Biochemist: The target is RNA 2',3'-cyclic phosphodiesterase from Thermotogota, with this sequence: MRSFIAVDTGEKVPAMIDGISERLRRMGFKASWVPGENAHLTLAFLDNIEPERLSLIASMLSRRLRGFPSFTLETGRIGYFKHKELPKVIWVAIEQNQSLLNLQRETKVVLEAMNLPVDGNFRPHLTVGRMKFSPPMWRKFLSTIEDERIIFPVGEVTVFESILSREGAKYRKVFTCSFEGGLIEHAVEG

The starting nanobody is: EVQLVESGGGVVQPGGSLRLSCAASGFTISNYAMYWYRQAAGIERELIASIDDDGESRYVDSVKGRFTISRDNSENTMYLQMNSLRAEDTGLYYCARLDLSRRYLPSFGFYWGQGTLVTVSS

Modelled complex:
């Protein structure tokens, strides 16, 4: 299954993401927009992973995160990843946080234990959309977006399945690893 | 003081069976999550099986149904029963313990044995 490991953003971030995407839409951007309800902070992409291997990843991650100190994150400025002078991904930054870096390290240890690729360039962000078309003055338009700063708690890590459809990506929780302890396996529907 | 000693490796034909042992000293095996790793020549070691402190076992897809992890608390020993062995199962087998109180040390909380060699050849 196509999977990734991520932190949920809590209840306030979805509205901010939807508000930014609506403003960008009105400015003439076209994209595969991430619905605010799907907002997340990705720790690792797993691509296609067999269910049994995913279960072992989640189990080890759960054991390593038992007793991990809960912390908070703060959203930052709007930014982008660029290709050929055009923005390919528009996102909201996450302010630097040592606990987040420590959490990322735990994820990397589990991936290395499973002999899976580990990206050495961790740039925490909340994806707003993957651009299909950006207006000529896109730099100026992005510079006008002022975001309220949202603080959200982190007390668990979730393993998601990514299901592609004509309407965009849909995310299903497969496992949740709580810092308080325990591994929650979410039921498969259908 | 903590030691893990693997044994039971050897040479076996495809389709054969082996039972690996991991004798633990310096700690009570049932209080910790325990793991089996495998390292083939020229490849980094990979996690293949786990048994949690609550006794739940998990396996990678390539060994599920063929390998069984278990433990004997009276002997403070973990086992890996390996059935229907294949040539690709050849490698050095390690047991490991995870200790969360030491997650921030250079070992990242892992304690390792020295390994036992399994060779599956026709």
């Amino acid at each position: 299954m196509r999977s990734f490991i991520a932190v949920d953003t809590g209840e306030k971030v979805p509205a901010m993401i939807d508000g930014i995407s609506e403003r960008l839409r009105r400015m003439g951007f076209k994209a595969s927009w991430v619905p605010g309800e799907n907002a997340h902070l990705t720790l690792a992409f797993l691509d296609n992973i067999e269910p049994e291997r995913l279960s072992l990843i989640a189990s080890m991650l759960s054991r390593r995160l038992r007793g991990f100190p809960s912390f908070t994150l703060e959203t930052g400025r709007i930014g982008y990843f660029k290709h050929k002078e055009l923005p390919k991904v528009i996102w909201v930054a996450i302010e630097q946080n040592q606990s987040l870096l420590n959490l990322q390290r735990e994820t990397k240890v589990v991936l290395e234990a499973m002999n899976l690729p580990v990206d050495g360039n961790f740039r925490p962000h909340l994806t707003v959309g993957r651009m299909k078309f950006s207006p000529p003055m896109w730099r100026k338009f992005l510079s006008t977006i002022e975001d309220e700063r949202i603080i959200f708690p982190v007390g668990e890590v979730t393993v998601f399945e990514s299901i592609l459809s004509r309407e965009g990506a849909k995310y299903r929780k497969v496992f949740t690893c709580s810092f308080e302890g325990g591994l929650i396996e979410h039921a498969v529907e259908g | 003081e903590v030691q893990l000693v693997e044994s039971g490796g050897g040479v076996v034909q495809p389709g054969g069976s082996l039972r690996l042992s991991c004798a633990a000293s310096g700690f009570t095996i049932s209080n910790y999550a325990m793991y089996w790793y495998r390292q083939a020549a020229g490849i980094e070691r990979e996690l293949i099986a786990s048994i949690d402190d609550d006794g739940e076992s998990r396996y990678v897809d390539s060994v599920k149904g063929r390998f069984t992890i278990s433990r004997d608390n009276s002997e403070n020993t973990m086992y890996l029963q390996m059935n229907s062995l294949r040539a690709e199962d050849t490698g050095l087998y390690y047991c490991a313990r995870l200790d969360l109180s030491r997650r921030y040390l250079p070992s990242f909380g892992f304690y390792w044995g020295q390994g036992t060699l399994v060779t599956v050849s026709s």

Structural biologist: All the structures and effects here come from computation, not from measurements at the bench.

Biochemist: Numbering sequentially along each chain, what does L100Q in the binder's CDR3 do?

Structural biologist: It is expected to hurt. The leucine rests against target R63, R64 and R66, and with glutamine the binder has no reliable placement. Arginines have hydrocarbon stems beneath their charged tips, which probably suit leucine better than a polar amide. The starting design remains the current lead.

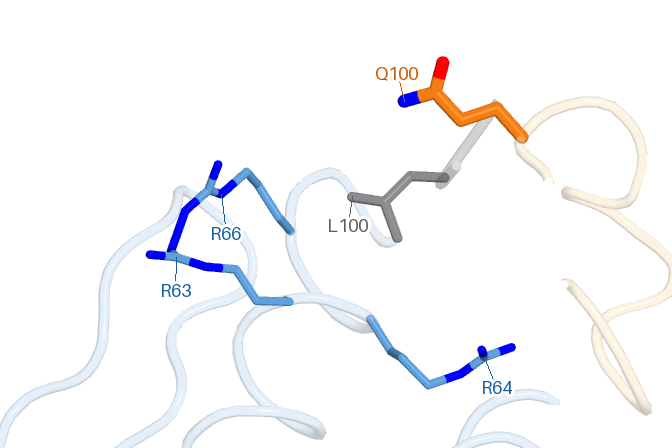
L100Q overlaid on the earlier pose, with the old side chain gray, the new one orange and target R63, R64 and R66 blue. Here and below, any dashes link polar atoms that lie close in one sampled model; a bond that most other predictions lack is treated as absent in the text.

Biochemist: What if L100Q comes with Y35V in CDR1?

Structural biologist: Predicted binding is reduced. Binder Y35 lies against target M60, and valine may be too short to reach it. No dependable pose emerges, and since L100Q is unfavorable alone, the valine's share is unclear. Neither swap is kept.

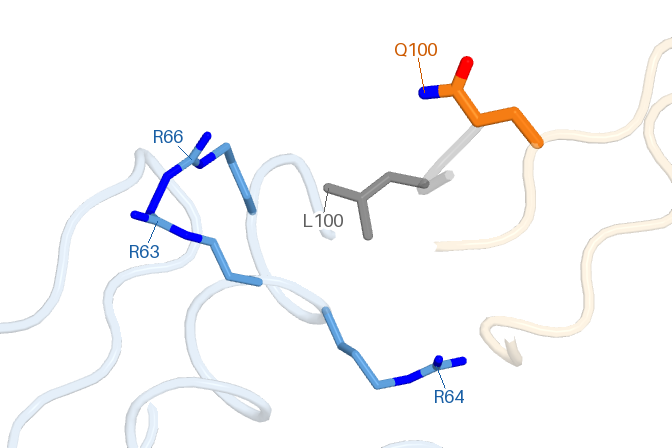
L100Q from the double variant, laid onto the earlier pose beside target R63, R64 and R66.

Biochemist: How about E56S in CDR2 together with L105S in CDR3?

Structural biologist: The modelled interface improves, and this becomes the current lead. Neither position touches the target consistently before or after, so contacts don't explain the gain. Small polar serines might suit exposed loop positions, but neither swap can be credited separately.

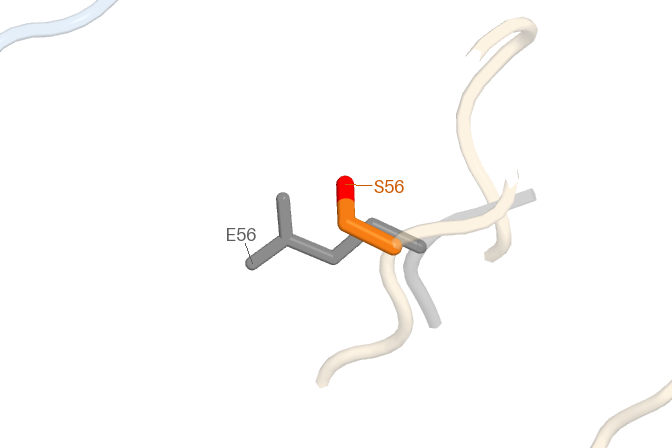
E56S, with no target residue near enough to be drawn.

Biochemist: With those serines in place, what does A33E in CDR1 do?

Structural biologist: The predicted effect is strongly negative. The binder's alanine sits against target R63, and the variant cannot be placed with confidence. Glutamate beside arginine sounds attractive, but there may be room here only for a small side chain.

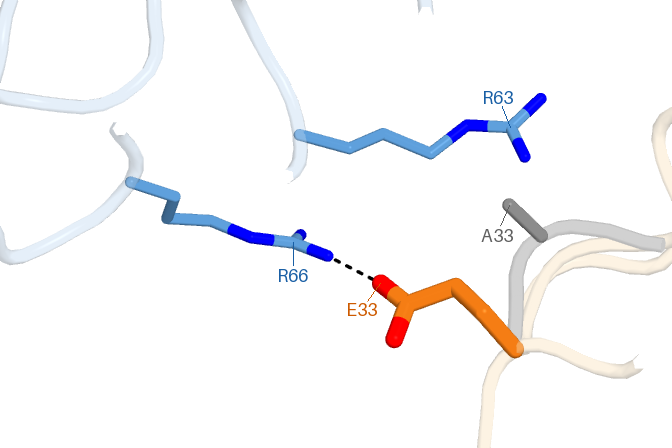
A33E beside target R63 and R66.

Biochemist: And F108K in CDR3?

Structural biologist: Predicted binding is greatly improved, and the swap joins the current lead. The phenylalanine lies against target V109 and makes a backbone hydrogen bond to target R64, whereas the lysine only grazes target V109 and E112. Elsewhere, binder D52 and L98 gain packing against target R63 and R64 respectively, while binder D61 stops packing against target E50 and E52. The lysine's own contacts hardly explain so large a gain; perhaps the swap lets the rest of the binder settle better.

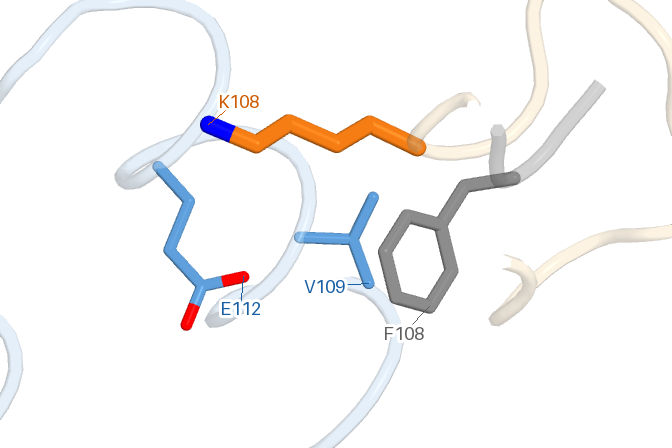
F108K beside target V109 and E112.

Biochemist: The next step pairs Y35R in CDR1 with R58H in CDR2. What happens?

Structural biologist: The modelled interface deteriorates sharply, leaving no trustworthy pose. In the current lead, Y35 covers target M60, while binder R58 lies along target S55, L56 and S59 and hydrogen bonds to both serines. Histidine lacks arginine's reach, and a charge beside methionine may be unwelcome, so either swap could be responsible.

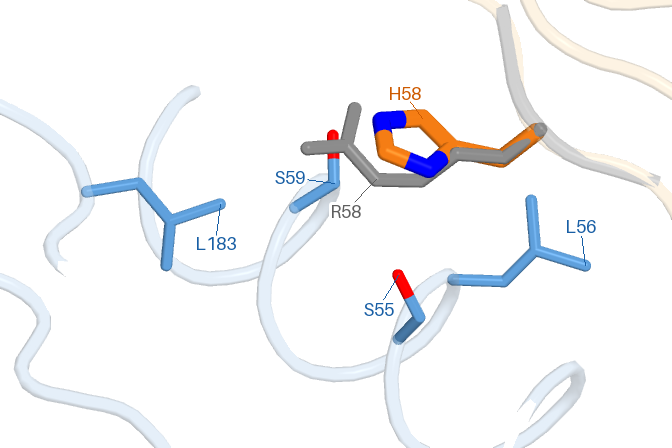
R58H laid onto the earlier pose, with target S55, L56, S59 and L183.

Biochemist: What about R103Q in CDR3?

Structural biologist: That is expected to hurt a great deal. In the starting design, R103 hydrogen bonds to the backbone of target R64 and R66, but in the current lead it has no consistent partner. With glutamine the binder adopts a different pose, where the new residue just brushes target G182 and I184. The arginine may favor the lead's orientation indirectly, though its contacts don't show how.

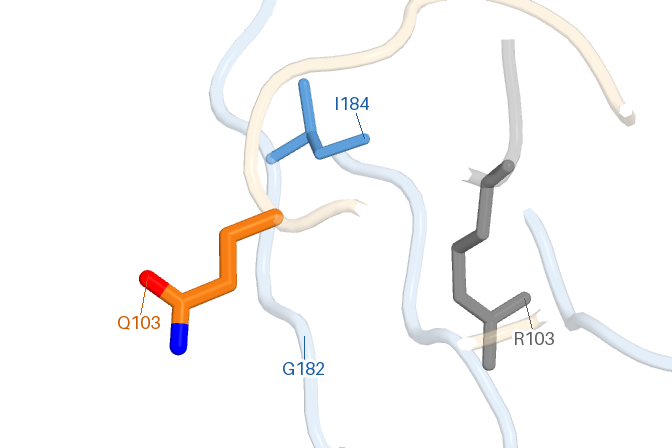
R103Q near target G182 and I184, with the old binder laid onto the new pose.

Biochemist: Suppose the swaps are R103W and Y35L?

Structural biologist: Predicted binding is much reduced, and no convincing arrangement of the complex appears. Leucine keeps binder position 35 hydrophobic but gives up the flat ring against target M60. Tryptophan replaces a flexible, charged CDR3 residue with a bulky aromatic one. This step cannot separate the two effects.

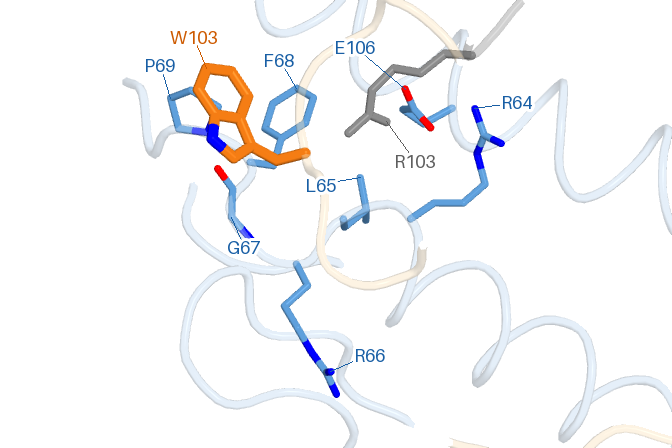
R103W laid onto the earlier pose, near target R64 through P69 and E106.

Biochemist: What comes of changing two CDR2 neighbors, with R58S and Y59I?

Structural biologist: The predicted effect is large and negative, with the binder's position left uncertain. Serine can hydrogen bond, but is probably too short to span target S55, L56 and S59 as the arginine does. Binder Y59 only skims target E52 and L56, yet its replacement could also contribute.

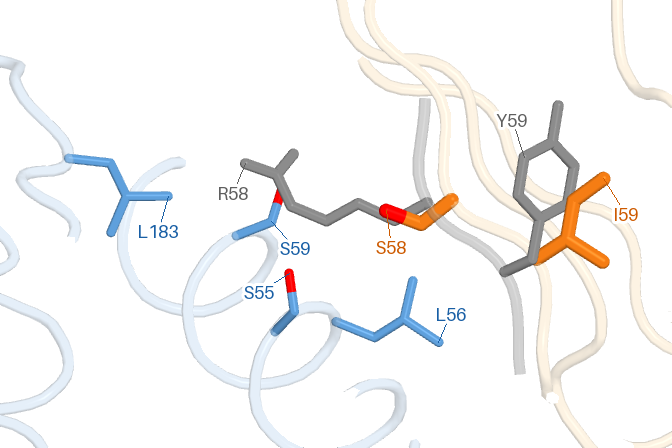
R58S and Y59I, with target S55, L56, S59 and L183.

Biochemist: Staying in CDR2, how does D54S fare?

Structural biologist: It is expected to hurt badly. Binder D54 forms a salt bridge with target R63 in the starting design, but makes only glancing contact in the current lead. Even so, the serine variant has no reliable pose. Charge acts beyond direct contact, so the aspartate may help by keeping this loop negative opposite the target's arginines.

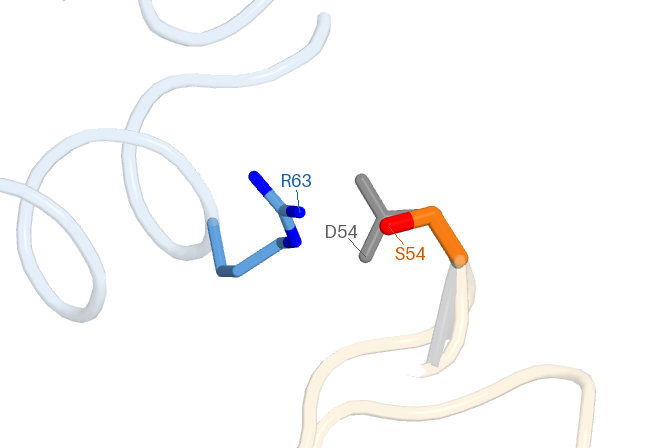
D54S laid onto the earlier pose beside target R63.

Biochemist: And D53E in CDR2 combined with F110V in CDR3?

Structural biologist: The modelled interface deteriorates severely, and no clear binding mode remains. Binder D53 forms salt bridges with target R63 and R66, and binder F110 rests on target M60 and A113. Glutamate keeps the charge but carries it farther out, while valine offers less hydrophobic surface. Misplaced charge, poorer packing or both could explain the result.

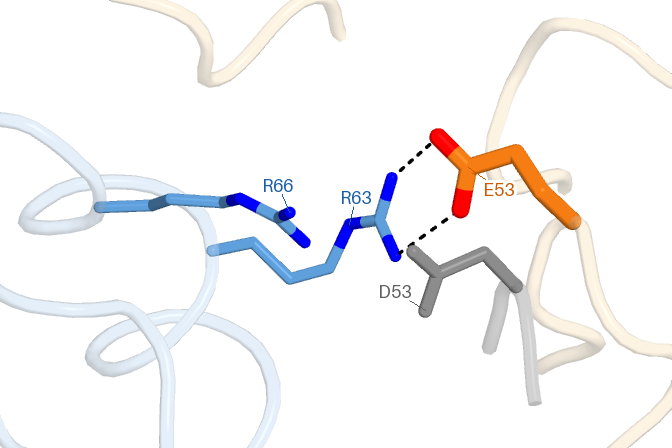
D53E beside target R63 and R66.

Biochemist: What does L98F do in CDR3?

Structural biologist: Predicted binding is sharply reduced. The leucine fits against target R63 and R64, and the phenylalanine variant cannot be positioned reliably. Both side chains are hydrophobic, so the likely problem is shape: a larger, rigid ring may crowd the arginines.

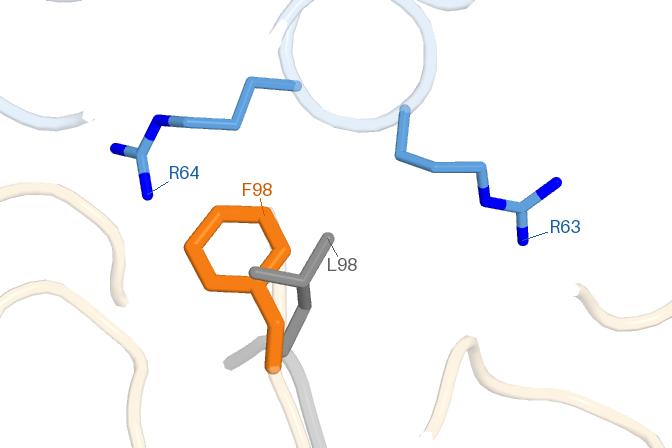
L98F beside target R63 and R64.

Biochemist: How about D52L in CDR2 with Y104R in CDR3?

Structural biologist: The predicted effect is heavily negative, with no credible pose. Binder D52 hydrogen bonds to target S59 and both packs and forms a salt bridge with target R63; leucine can make neither polar interaction. Binder Y104 lies across target R105, E106 and V109, hydrogen bonding to the glutamate. An arginine there might pair with that glutamate, but loses the ring and may repel target R105. Either swap could be costly.

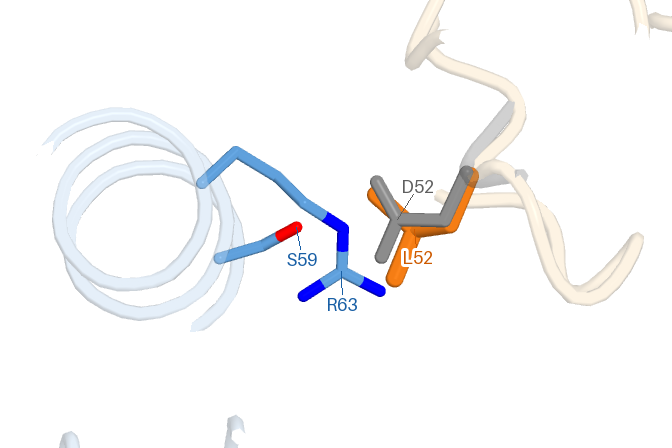
D52L laid onto the earlier pose, with target S59 and R63.

Biochemist: Back at binder position 103, what about R103H alone?

Structural biologist: It is expected to hurt, though less than glutamine there. The arginine has no stable target contact, whereas histidine sits against target S178 and I184 in a changed pose. New contacts need not mean a better interface when the binder as a whole sits differently. The current lead keeps its arginine.

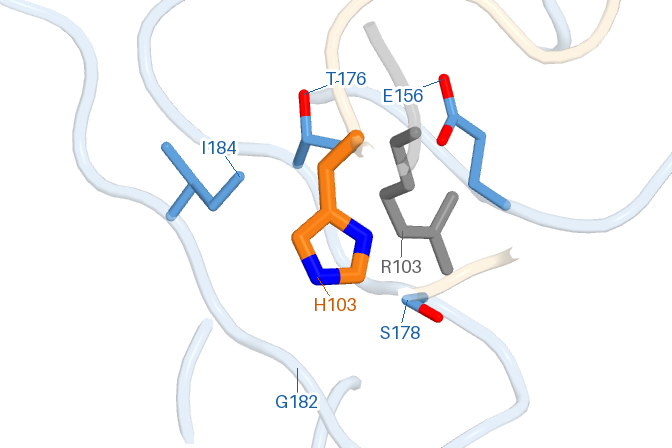
R103H near target E156, T176, S178, G182 and I184, with the old binder laid onto the new pose.

Biochemist: What happens with Y35M in CDR1 and D52Y in CDR2?

Structural biologist: The modelled interface deteriorates greatly, and the binder finds no well-defined placement. Methionine puts a flexible chain in place of the ring that meets target M60. Tyrosine at binder position 52 removes the charge paired with target R63 and adds bulk near target S59. Both are plausible costs, but neither is isolated here.

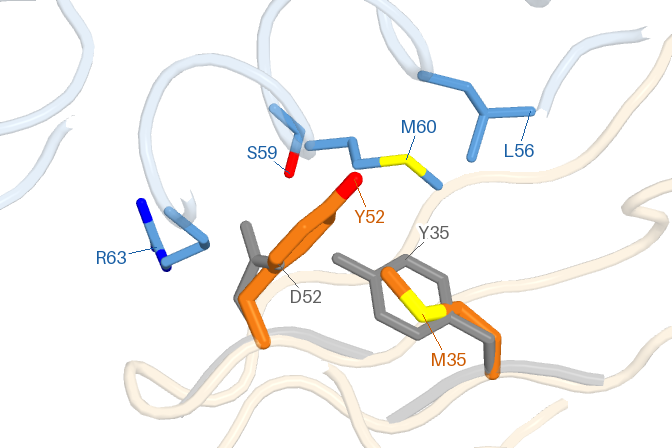
D52Y and Y35M laid onto the earlier pose, with target L56, S59, M60 and R63.

Biochemist: And Y59N by itself in CDR2?

Structural biologist: Predicted binding is greatly reduced, and the pose becomes uncertain. The tyrosine's faint contacts with target E52 and L56 don't account for that. Its ring may instead support the binder's own structure around R58, which a small polar asparagine might not do.

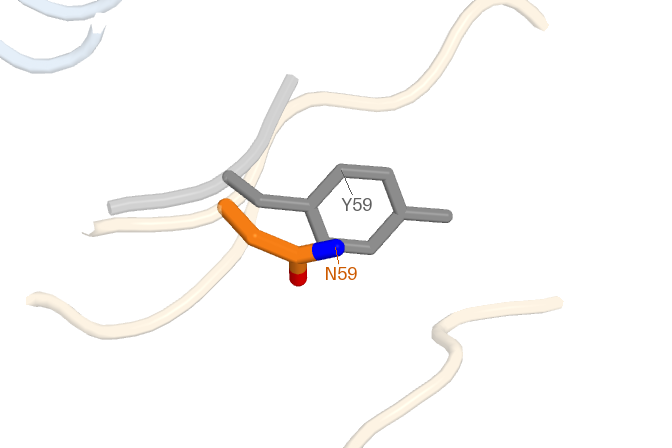
Y59N, with no target residue close enough to be shown.

Biochemist: What about Y35F in CDR1 together with R58N in CDR2?

Structural biologist: The pair is expected to hurt severely, and yields no dependable pose. Phenylalanine retains a ring for target M60 and loses only the hydroxyl. Asparagine loses the charge and length of the arginine that reaches target S55 and S59. That makes R58N the likelier cause on chemical grounds, but the hydroxyl could matter too.

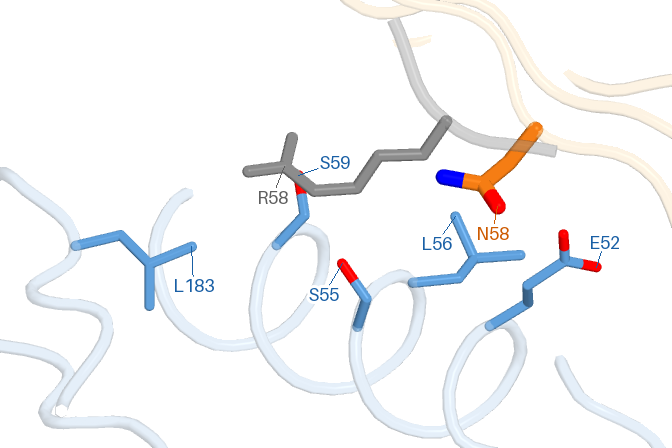
R58N with target E52, S55, L56, S59 and L183.

Biochemist: Which design ranks best overall?

Structural biologist: The one carrying E56S, L105S and F108K. Its predicted binding is greatly improved over the start, although confidence in the modelled interface is only moderate.

Its sequence is: EVQLVESGGGVVQPGGSLRLSCAASGFTISNYAMYWYRQAAGIERELIASIDDDGSSRYVDSVKGRFTISRDNSENTMYLQMNSLRAEDTGLYYCARLDLSRRYSPSKGFYWGQGTLVTVSS

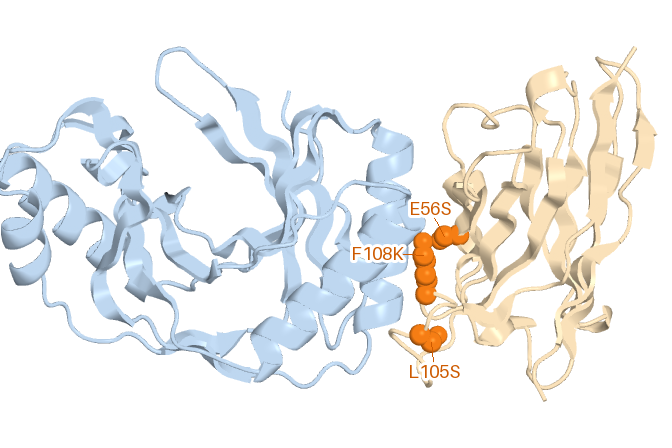
The whole final complex, with the target pale blue, the binder pale orange and the side chains changed by E56S, L105S and F108K as orange spheres.

Biochemist: So what does this target want from a binder?

Structural biologist: The predictions favor a binder that meets the target's R63, R64 and R66 with both charge and close packing. On the binder, that means aspartates at 52 and 53 for salt bridges, another nearby at 54, a small alanine at 33, and leucines at 98 and 100 against the arginines.

Around that center, they favor aromatic rings at binder 35 and 110 against target M60, a long arginine at binder 58 reaching target S55 and S59, and a tyrosine at binder 104 across target R105, E106 and V109. These preferences, like that at binder 52, are less certain because the positions change only in paired swaps.

The binder's framework also contributes in the model, though no swap tests it. Its L47 rests on target L56 and M114, its K64 pairs with target E52, and its Y37 and R45 make hydrogen bonds with target A113 and N115 respectively.

Away from the main contacts, the predictions favor lysine over phenylalanine at binder 108, and serines at 56 and 105 taken together. They argue against larger side chains at binder 33 and 98, a polar amide at 100, and losing the charge at 54. They also favor keeping binder Y59 and R103, since a residue with little direct contact is not necessarily free to change.